Designing a nanobody against a DUF1653 domain-containing protein

The surface this nanobody covers spans strands, loops and a helical stretch of a DUF1653 domain-containing protein from the Bacillus subtilis group. It mixes aromatic and aliphatic side chains with several acidic ones and an arginine. Every structure and binding effect described here, however believable, is computed rather than measured.

Target sequence: MAVKELTQYKHYKGDKYTLLTIALPIESMPENVAFARSYAFHTELEEEIDIFNVDNVVYTEKDEFLVIYKRDNSPTIYARPVDMFFGNTNYGGKRFVEVTDDPE

Starting nanobody sequence: EVQLVESGGGTVQPGGSLRLSCEVSGTSISTLYTGWDRQAPGKQRELVATILRNGSTQYADSVKGRFAISRDKDKNTVYLEMNNLKPEDTAVYYCDVFYRDLVTGKYKKSWGQGTQVTVSS

Predicted complex (target, then binder):
Amino acid sequence: MAVKELTQYKHYKGDKYTLLTIALPIESMPENVAFARSYAFHTELEEEIDIFNVDNVVYTEKDEFLVIYKRDNSPTIYARPVDMFFGNTNYGGKRFVEVTDDPE
Amino acid sequence: EVQLVESGGGTVQPGGSLRLSCEVSGTSISTLYTGWDRQAPGKQRELVATILRNGSTQYADSVKGRFAISRDKDKNTVYLEMNNLKPEDTAVYYCDVFYRDLVTGKYKKSWGQGTQVTVSS
């Protein structure tokens, strides 16, 4: 799936979020590189996890792909499994829908 | 199997200094980073300082210029020198290590029990 960073999405409950990046699994992270660390809140584990920034690539401490995103006007950075972010809710609608309001 | 022991916390007046220590014990590991976090009552856990395997350091903006992280490889110990302490630095400080277990090949994180730092006027 091709994903545009900094794209806005609307959660099915109404709030808007900005997708920042897709974080790669820890096992794919190069060894012996400089990195910056920060935290994201893992929505399914309900805990803070490390994410590692190596140049323009983000890795997570978990062995899974995670969407890294934030809600507007909130400092909290979230991490959610990719298949859940782009998947359906229990009643069949998309959990997040890309916001493409005014194409011109 | 990796154990961390923090020490050096205490109570100081604003402007004071403290040095925290974190001794990391364990065998057959390859450390990616050792770092310090803090958590004040009612607040989210906050990254403070990190030292990478290659010796590079990273600091939260709120502590840059006041805190310094360093490592003594012979003692397997990481230090956090805290200078010009402010009341907002009051928190429990946790040491953490992120490493690869060389026996299993898996990445793991371990935390210390925390050490209290109190800055009060």
């Amino acid at each position: 799936m091709a994903v545009k960073e900094l794209t806005q999405y609307k959660h099915y409950k109404g709030d808007k979020y900005t997708l920042l990046t897709i974080a790669l699994p820890i096992e794919s992270m190069p060894e012996n590189v400089a990195f910056a660390r920060s935290y994201a809140f893992h929505t399914e584990l309900e805990e803070e996890i490390d994410i590692f920034n190596v140049d323009n690539v983000v890795y997570t401490e978990k062995d899974e792909f995670l969407v890294i995103y934030k809600r507007d006007n909130s400092p909290t950075i979230y991490a959610r499994p990719v298949d859940m972010f782009f998947g359906n809710t229990n009643y069949g609608g998309k959990r997040f829908v890309e916001v493409t309001d005014d194409p011109e | 199997e990796v154990q961390l022991v923090e020490s050096g916390g205490g109570t100081v007046q604003p402007g004071g200094s403290l040095r925290l220590s974190c001794e990391v014990s364990g065998t057959s590991i390859s450390t990616l980073y050792t770092g310090w976090d803090r958590q004040a009552p009612g607040k989210q856990r906050e990254l403070v300082a990190t030292i990478l395997r290659n010796g590079s350091t990273q600091y939260a903006d709120s502590v840059k210029g006041r805190f310094a992280i360093s490592r003594d490889k012979d003692k397997n110990t990481v230090y956090l020198e805290m200078n010009n302490l402010k009341p907002e630095d009051t928190a429990v400080y946790y040491c953490d290590v992120f490493y690869r277990d060389l026996v299993t090949g898996k990445y793991k994180k371990s935390w210390g029990q925390g050490t209290q730092v109190t800055v009060s006027s």

Residues are numbered sequentially along each chain, not by an antibody scheme. Each round makes substitutions in the baseline, the best design so far, and is judged against it. Substitutions are always in the binder, whose three variable loops are CDR1, CDR2 and CDR3.

What does D96->G/F98->M do in CDR3?

Prediction: The pair is predicted to be advantageous and becomes the baseline. Binder D96 forms a salt bridge with target R37 but also lies near the like-charged target D50, and glycine gives up both interactions. Methionine keeps the phenylalanine's packing on target I26, F52 and E61. Binder K109 also ceases to crowd the positive target R37. Relief of charge repulsion may outweigh the lost bridge, though neither substitution is tested alone.

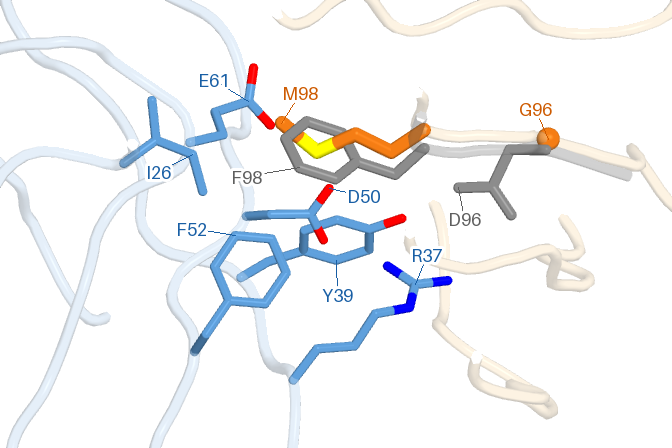
F98->M and D96->G near target I26, R37, D50, F52 and E61, with old side chains in gray, new ones in orange and target residues in blue. In every panel, a dashed line is a polar contact in that particular model; the discussion ignores those that don't recur across predictions.

What follows from Q58->N/M98->L, in CDR2 and CDR3?

Prediction: Predicted affinity falls sharply, so the baseline stays. Binder Q58 packs on target A36 and R37 and hydrogen-bonds to the latter's backbone, while the shorter asparagine hardly reaches either. Leucine at 98 keeps target F52 but loses I26 and E61. Both positions seem to need reach, although their shares of the loss cannot be separated.

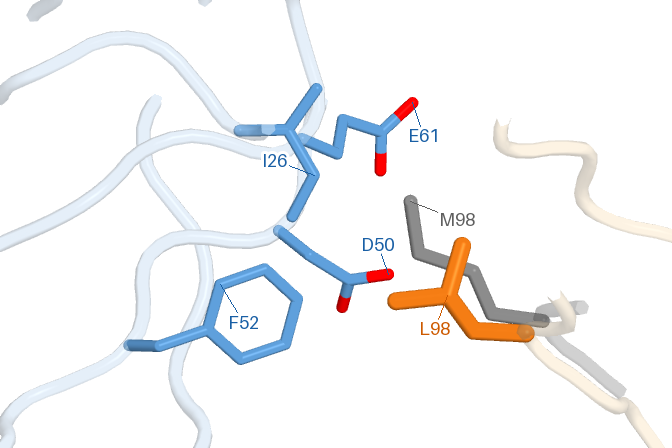
M98->L beside target I26, D50, F52 and E61.

How does L52->A in CDR2 fare?

Prediction: Modelled affinity rises, and the alanine is carried forward. The leucine lies against target A34 and F35, whereas alanine touches only F35. Nearby, binder S56 settles on target A34, and binder R53 trades a hydrogen bond to target N32 for a salt bridge with E31. The smaller side chain may let the loop seat itself more comfortably.

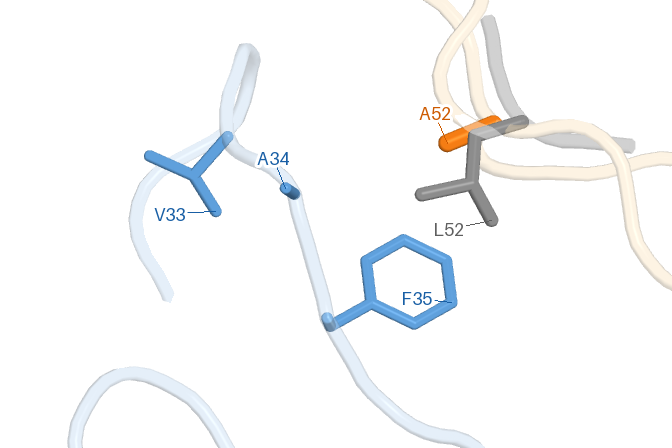
L52->A beside target V33, A34 and F35.

What comes of Y33->W/T50->P/R53->Y/R100->W, across all three loops?

Prediction: The set is predicted to be severely damaging and is dropped. No reliable bound arrangement emerges, so only the old contacts can be described. Binder Y33 hydrogen-bonds to target R37 and D50, binder T50 to target R37, and the binder's two arginines pair with target E27 and E31. Replacing so many polar partners with rings plausibly unsettles the site, but no single substitution can be blamed.

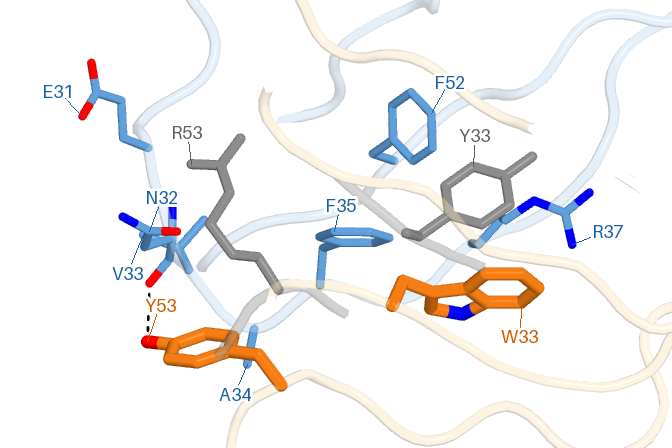
Y33->W and R53->Y with target E31, N32, F35, R37 and F52.

And Y33->D/T50->Q/R100->T/G105->L?

Prediction: A large fall in predicted affinity leaves the baseline in place. The variant's position on the target is again uncertain. Aspartate removes the ring that rests on target F35 and F52 and could put negative charge near target D50. Threonine cannot keep the salt bridges of binder R100, while glutamine alters a hydrogen-bond partner of target R37. Binder G105 only grazes target E27, and leucine's effect there is unknown.

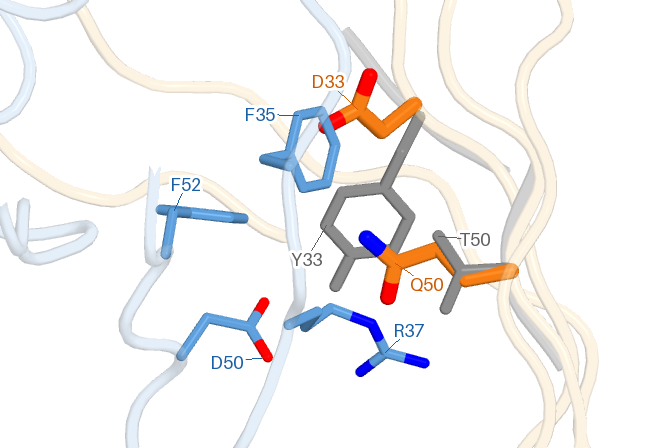
Y33->D and T50->Q laid onto the baseline's pose, with target F35, R37, D50 and F52.

Does S30->Y in CDR1 make a difference?

Prediction: It is predicted to be tolerated, with no clear gain, and is not kept. Neither serine nor tyrosine makes lasting contact with the target. Elsewhere, binder N54 gains a backbone hydrogen bond to target N32 while binder R53 loses its bridge to target E31, changes that may offset each other.

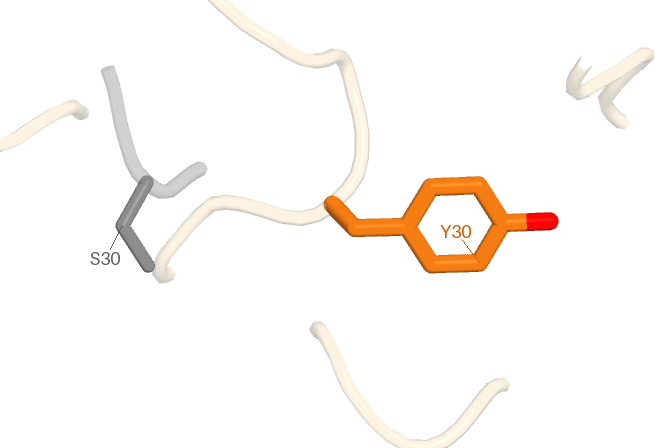
S30->Y with the old binder laid onto the new pose and no target residue close enough to draw.

What about S28->G in the same loop?

Prediction: Computed affinity is essentially unchanged, and so is the baseline. Neither residue engages the target steadily. The bridge from binder R53 to target E31 disappears again without evident cost, which suggests it contributes little.

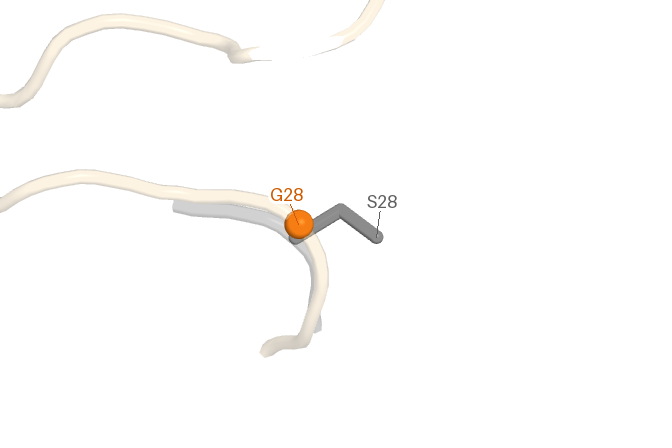
S28->G, with no target residue near enough to be shown.

How does the binder respond to L32->I/Y107->R, in CDR1 and CDR3?

Prediction: Predicted affinity falls, and the pair is set aside. Binder L32 packs on target M29, F35 and F52, but isoleucine here meets only target E31. Binder Y107 rests on target I26. Arginine keeps that contact and adds others, including hydrogen bonds to the target backbone at I26 and M29 and a salt bridge with E31. Lost hydrophobic packing may outweigh these gains, since exposed polar contacts must compete with water.

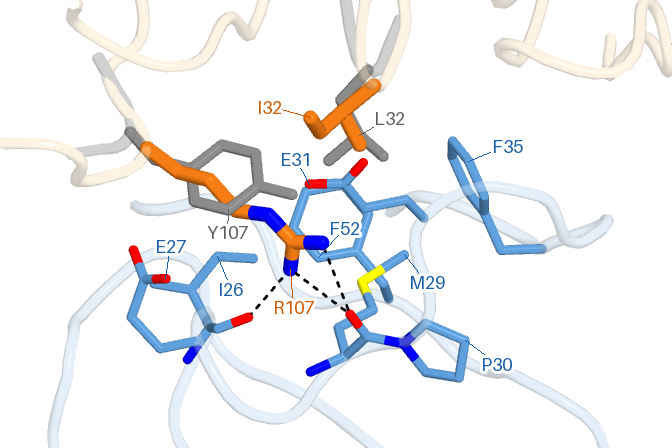
Y107->R and L32->I among target I26, E27, M29, E31, F35 and F52.

What happens with Y33->G/Y107->F?

Prediction: This combination is predicted to be damaging and is not adopted. Binder Y33 packs on target F35, R37, D50 and F52 and hydrogen-bonds to the two charged residues, whereas glycine merely brushes F35. Phenylalanine at 107 retains target I26 and adds E61. The emptied space at 33 is the likelier cause, though this round does not isolate it.

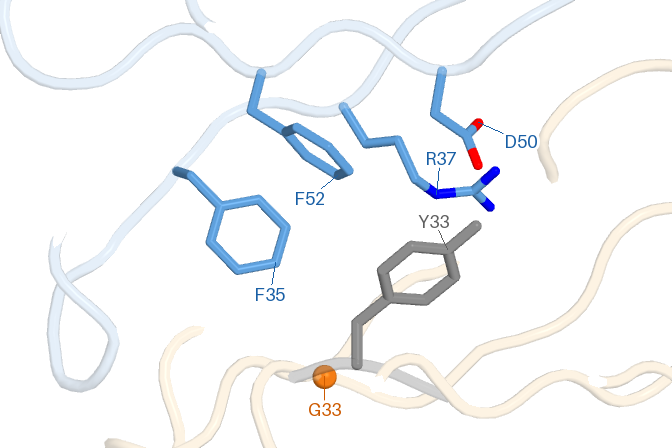
Y33->G with target F35, R37, D50 and F52.

Where does S30->Y/T31->I/L32->I/M98->F lead?

Prediction: Predicted affinity rises, and all four enter the baseline. Phenylalanine returns to 98, covering target I26, F52 and E61 as methionine does, perhaps with the benefit of a rigid ring. Binder I32 keeps only target F35 of the leucine's partners, binder Y30 skims target E31 and N32, and position 31 makes no stable contact before or after. Salt bridges from binder R53 to target E31 and binder R100 to target E27 vanish. The contacts do not explain the gain.

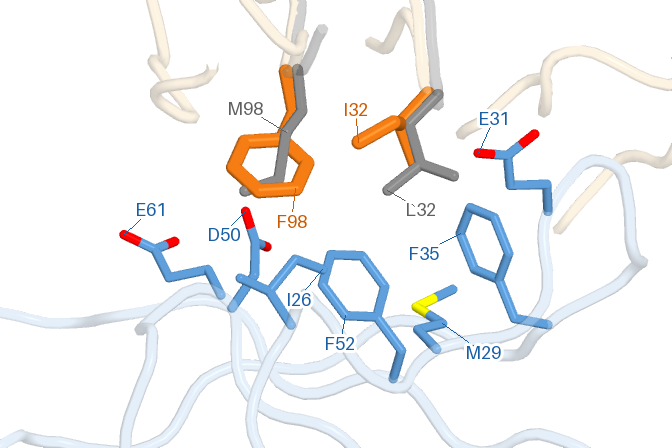
M98->F and L32->I with target I26, M29, E31, F35, F52 and E61.

What is the effect of A52->S/F98->G?

Prediction: The expected effect is damaging, so the baseline holds. Serine still meets target F35 as alanine does, but glycine abandons the patch formed by target I26, F52 and E61. Binder Y107 picks up some of that surface, yet binder Y33 loses its hydrogen bond to target R37 and binder K109 its bridge to target D50. The missing ring probably matters more than the added hydroxyl.

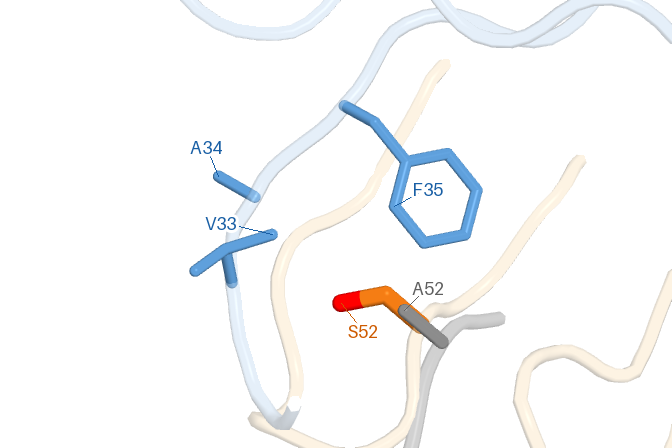
A52->S next to target V33, A34 and F35.

What does Y33->L do on its own?

Prediction: Modelled affinity falls steeply, and tyrosine stays. Leucine still packs on target F35 and F52 but loses target R37 and D50, including both hydrogen bonds. This single substitution suggests that hydrophobic contact is not enough here: tyrosine offers a ring to the aromatic residues and a hydroxyl to the charged ones.

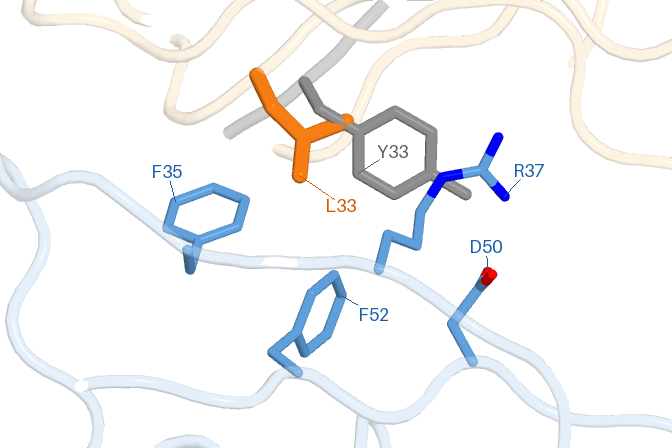
Y33->L facing target F35, R37, D50 and F52.

And Y33->V?

Prediction: Valine is predicted to be strongly damaging and is discarded. Of the tyrosine's partners it keeps only target F35, while binder I32 slips from that residue toward target E31. Short and nonpolar, valine seems unable either to fill the space or to replace the hydrogen bonds.

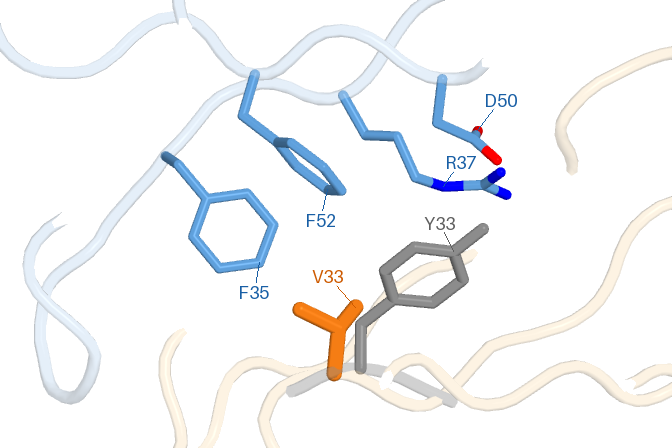
Y33->V facing target F35, R37, D50 and F52.

How does R53->S/N54->S/R100->G/Y107->L turn out, in CDR2 and CDR3?

Prediction: Computed affinity falls a long way, and none of it is kept. The variant has no dependable placement on the target. In the baseline, binder N54 packs on target N32 and V33, with a backbone hydrogen bond to N32, and binder Y107 lies on target I26. The two arginines make only glancing contact. Shrinking all four may remove too much support at the edges of the site.

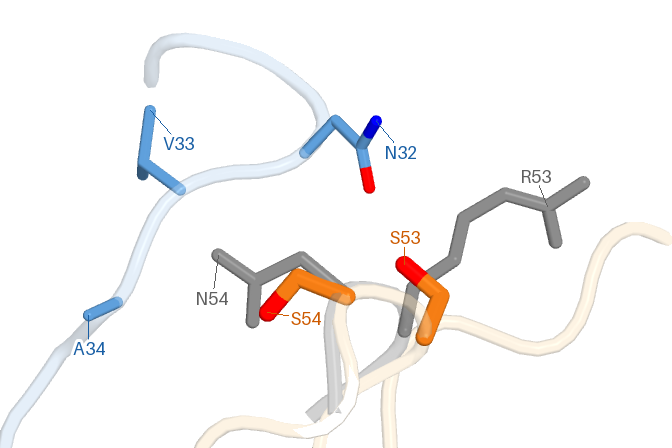
N54->S and R53->S laid onto the baseline's pose, near target N32, V33 and A34.

What results from N54->D/Y107->R?

Prediction: A heavy loss of affinity is predicted, leaving the baseline as it is. Aspartate gives up the asparagine's hold on target N32 and V33 and scarcely meets A34. Arginine again bonds to the target backbone at I26 and M29 and pairs with E31, but binder Y33 loses its hydrogen bond to target R37. Both variants carrying this arginine fare poorly and disturb binder Y33, so it may pull the binder out of register, although it is never tested alone.

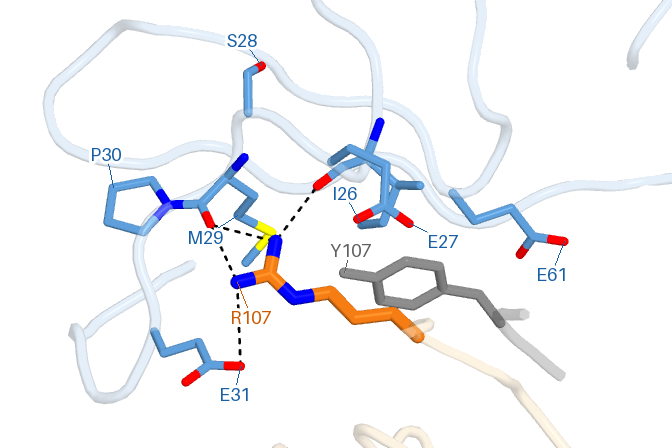
Y107->R with target I26, E27, M29, E31 and E61.

What of I32->V/A52->V/R53->Q/S56->K, in CDR1 and CDR2?

Prediction: Together they are predicted to be damaging and are passed over. Each keeps its predecessor's partner: target F35 for both valines, N32 faintly for glutamine, and A34 for lysine. However, binder N54 stops packing on target N32 and V33, and binder Q58 on target R37. Extra bulk at 52 and 56 may displace CDR2, which would fit the earlier preference for alanine over leucine.

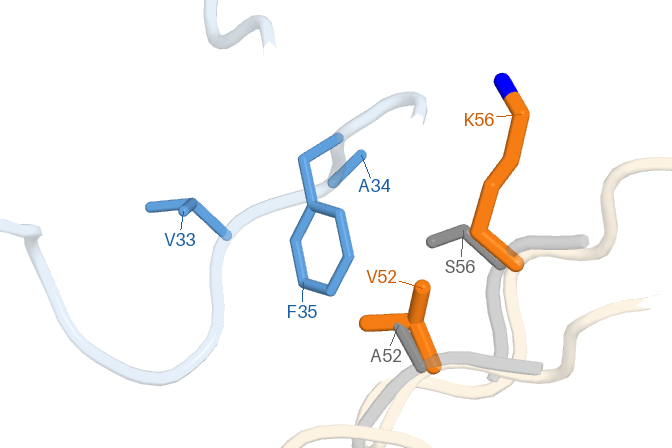
A52->V and S56->K by target V33, A34 and F35.

How does N54->V compare?

Prediction: Valine is predicted to be tolerated, with no real change, so asparagine remains. The backbone hydrogen bond to target N32 goes, but packing on target N32 and V33 persists and extends to A34. Nonpolar contact apparently can compensate for that bond.

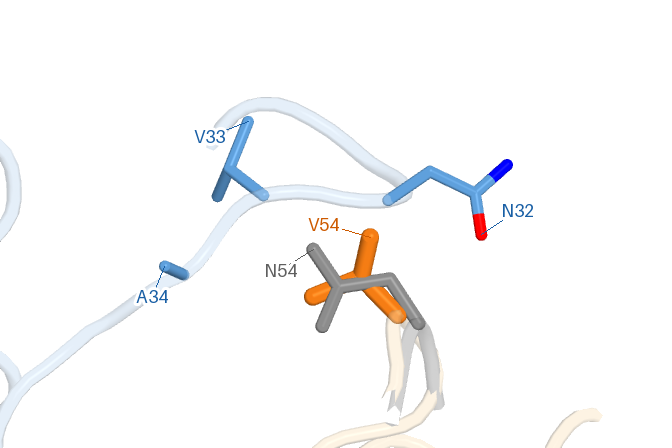
N54->V against target N32, V33 and A34.

Does R100->K in CDR3 change anything?

Prediction: Expected affinity stays about level, and the baseline keeps arginine. Binder R100 by now only brushes target E31, and lysine, also positive, finds no steady partner. There seems to be little here to gain or lose.

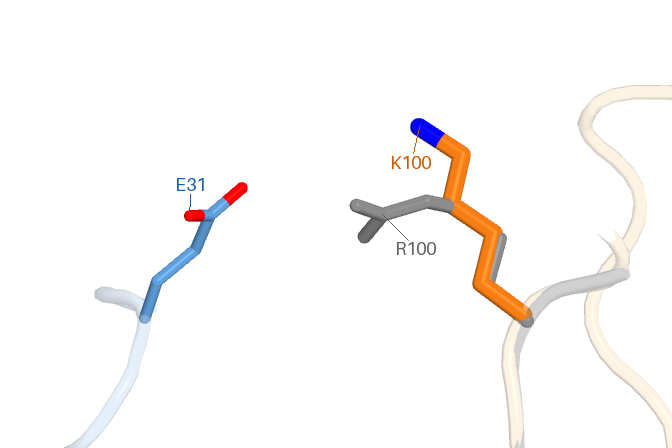
R100->K near target E31.

The best design overall is the baseline set by S30->Y/T31->I/L32->I/M98->F. It differs from the start by S30->Y/T31->I/L32->I/L52->A/D96->G, with position 98 back at phenylalanine. Its predicted affinity is far higher than the starting design's, and its interface is modelled with confidence.

Final nanobody sequence: EVQLVESGGGTVQPGGSLRLSCEVSGTSIYIIYTGWDRQAPGKQRELVATIARNGSTQYADSVKGRFAISRDKDKNTVYLEMNNLKPEDTAVYYCGVFYRDLVTGKYKKSWGQGTQVTVSS

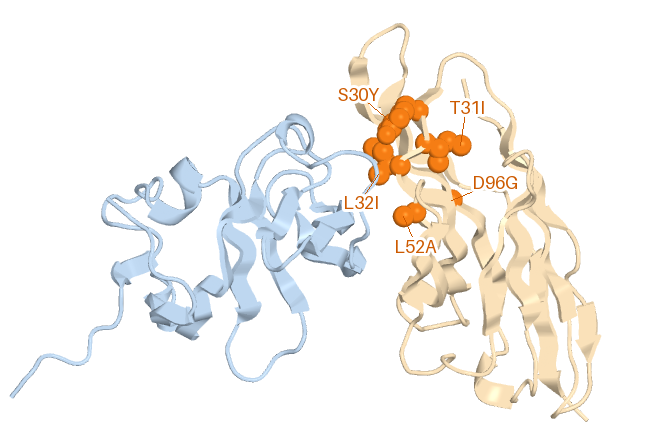
The whole final complex, with the target in pale blue, the binder in pale orange and side chains that differ from the start as orange spheres.

For this target, the predictions most clearly favor tyrosine at binder position 33, packing on target F35 and F52 while hydrogen-bonding to target R37 and D50. They favor phenylalanine or methionine at 98 to span target I26, F52 and E61, and a small alanine at 52 against target F35. Less directly, they support glycine over aspartate at 96, glutamine at 58 to reach the backbone of target R37, and tyrosine at 107 on target I26. Position 54 accepts asparagine or valine against target N32 and V33. Binder D37 and T50 also engage target R37, and binder K109 bridges target D50 and E61, though none is varied alone.

The predictions argue against replacing binder Y33, shortening the side chains at 58 and 98, crowding CDR2, or changing several contact residues at once. Salt bridges to target E27 and E31 appear to offer little, and are not worth pursuing at the expense of the contacts around target F35, R37, D50 and F52.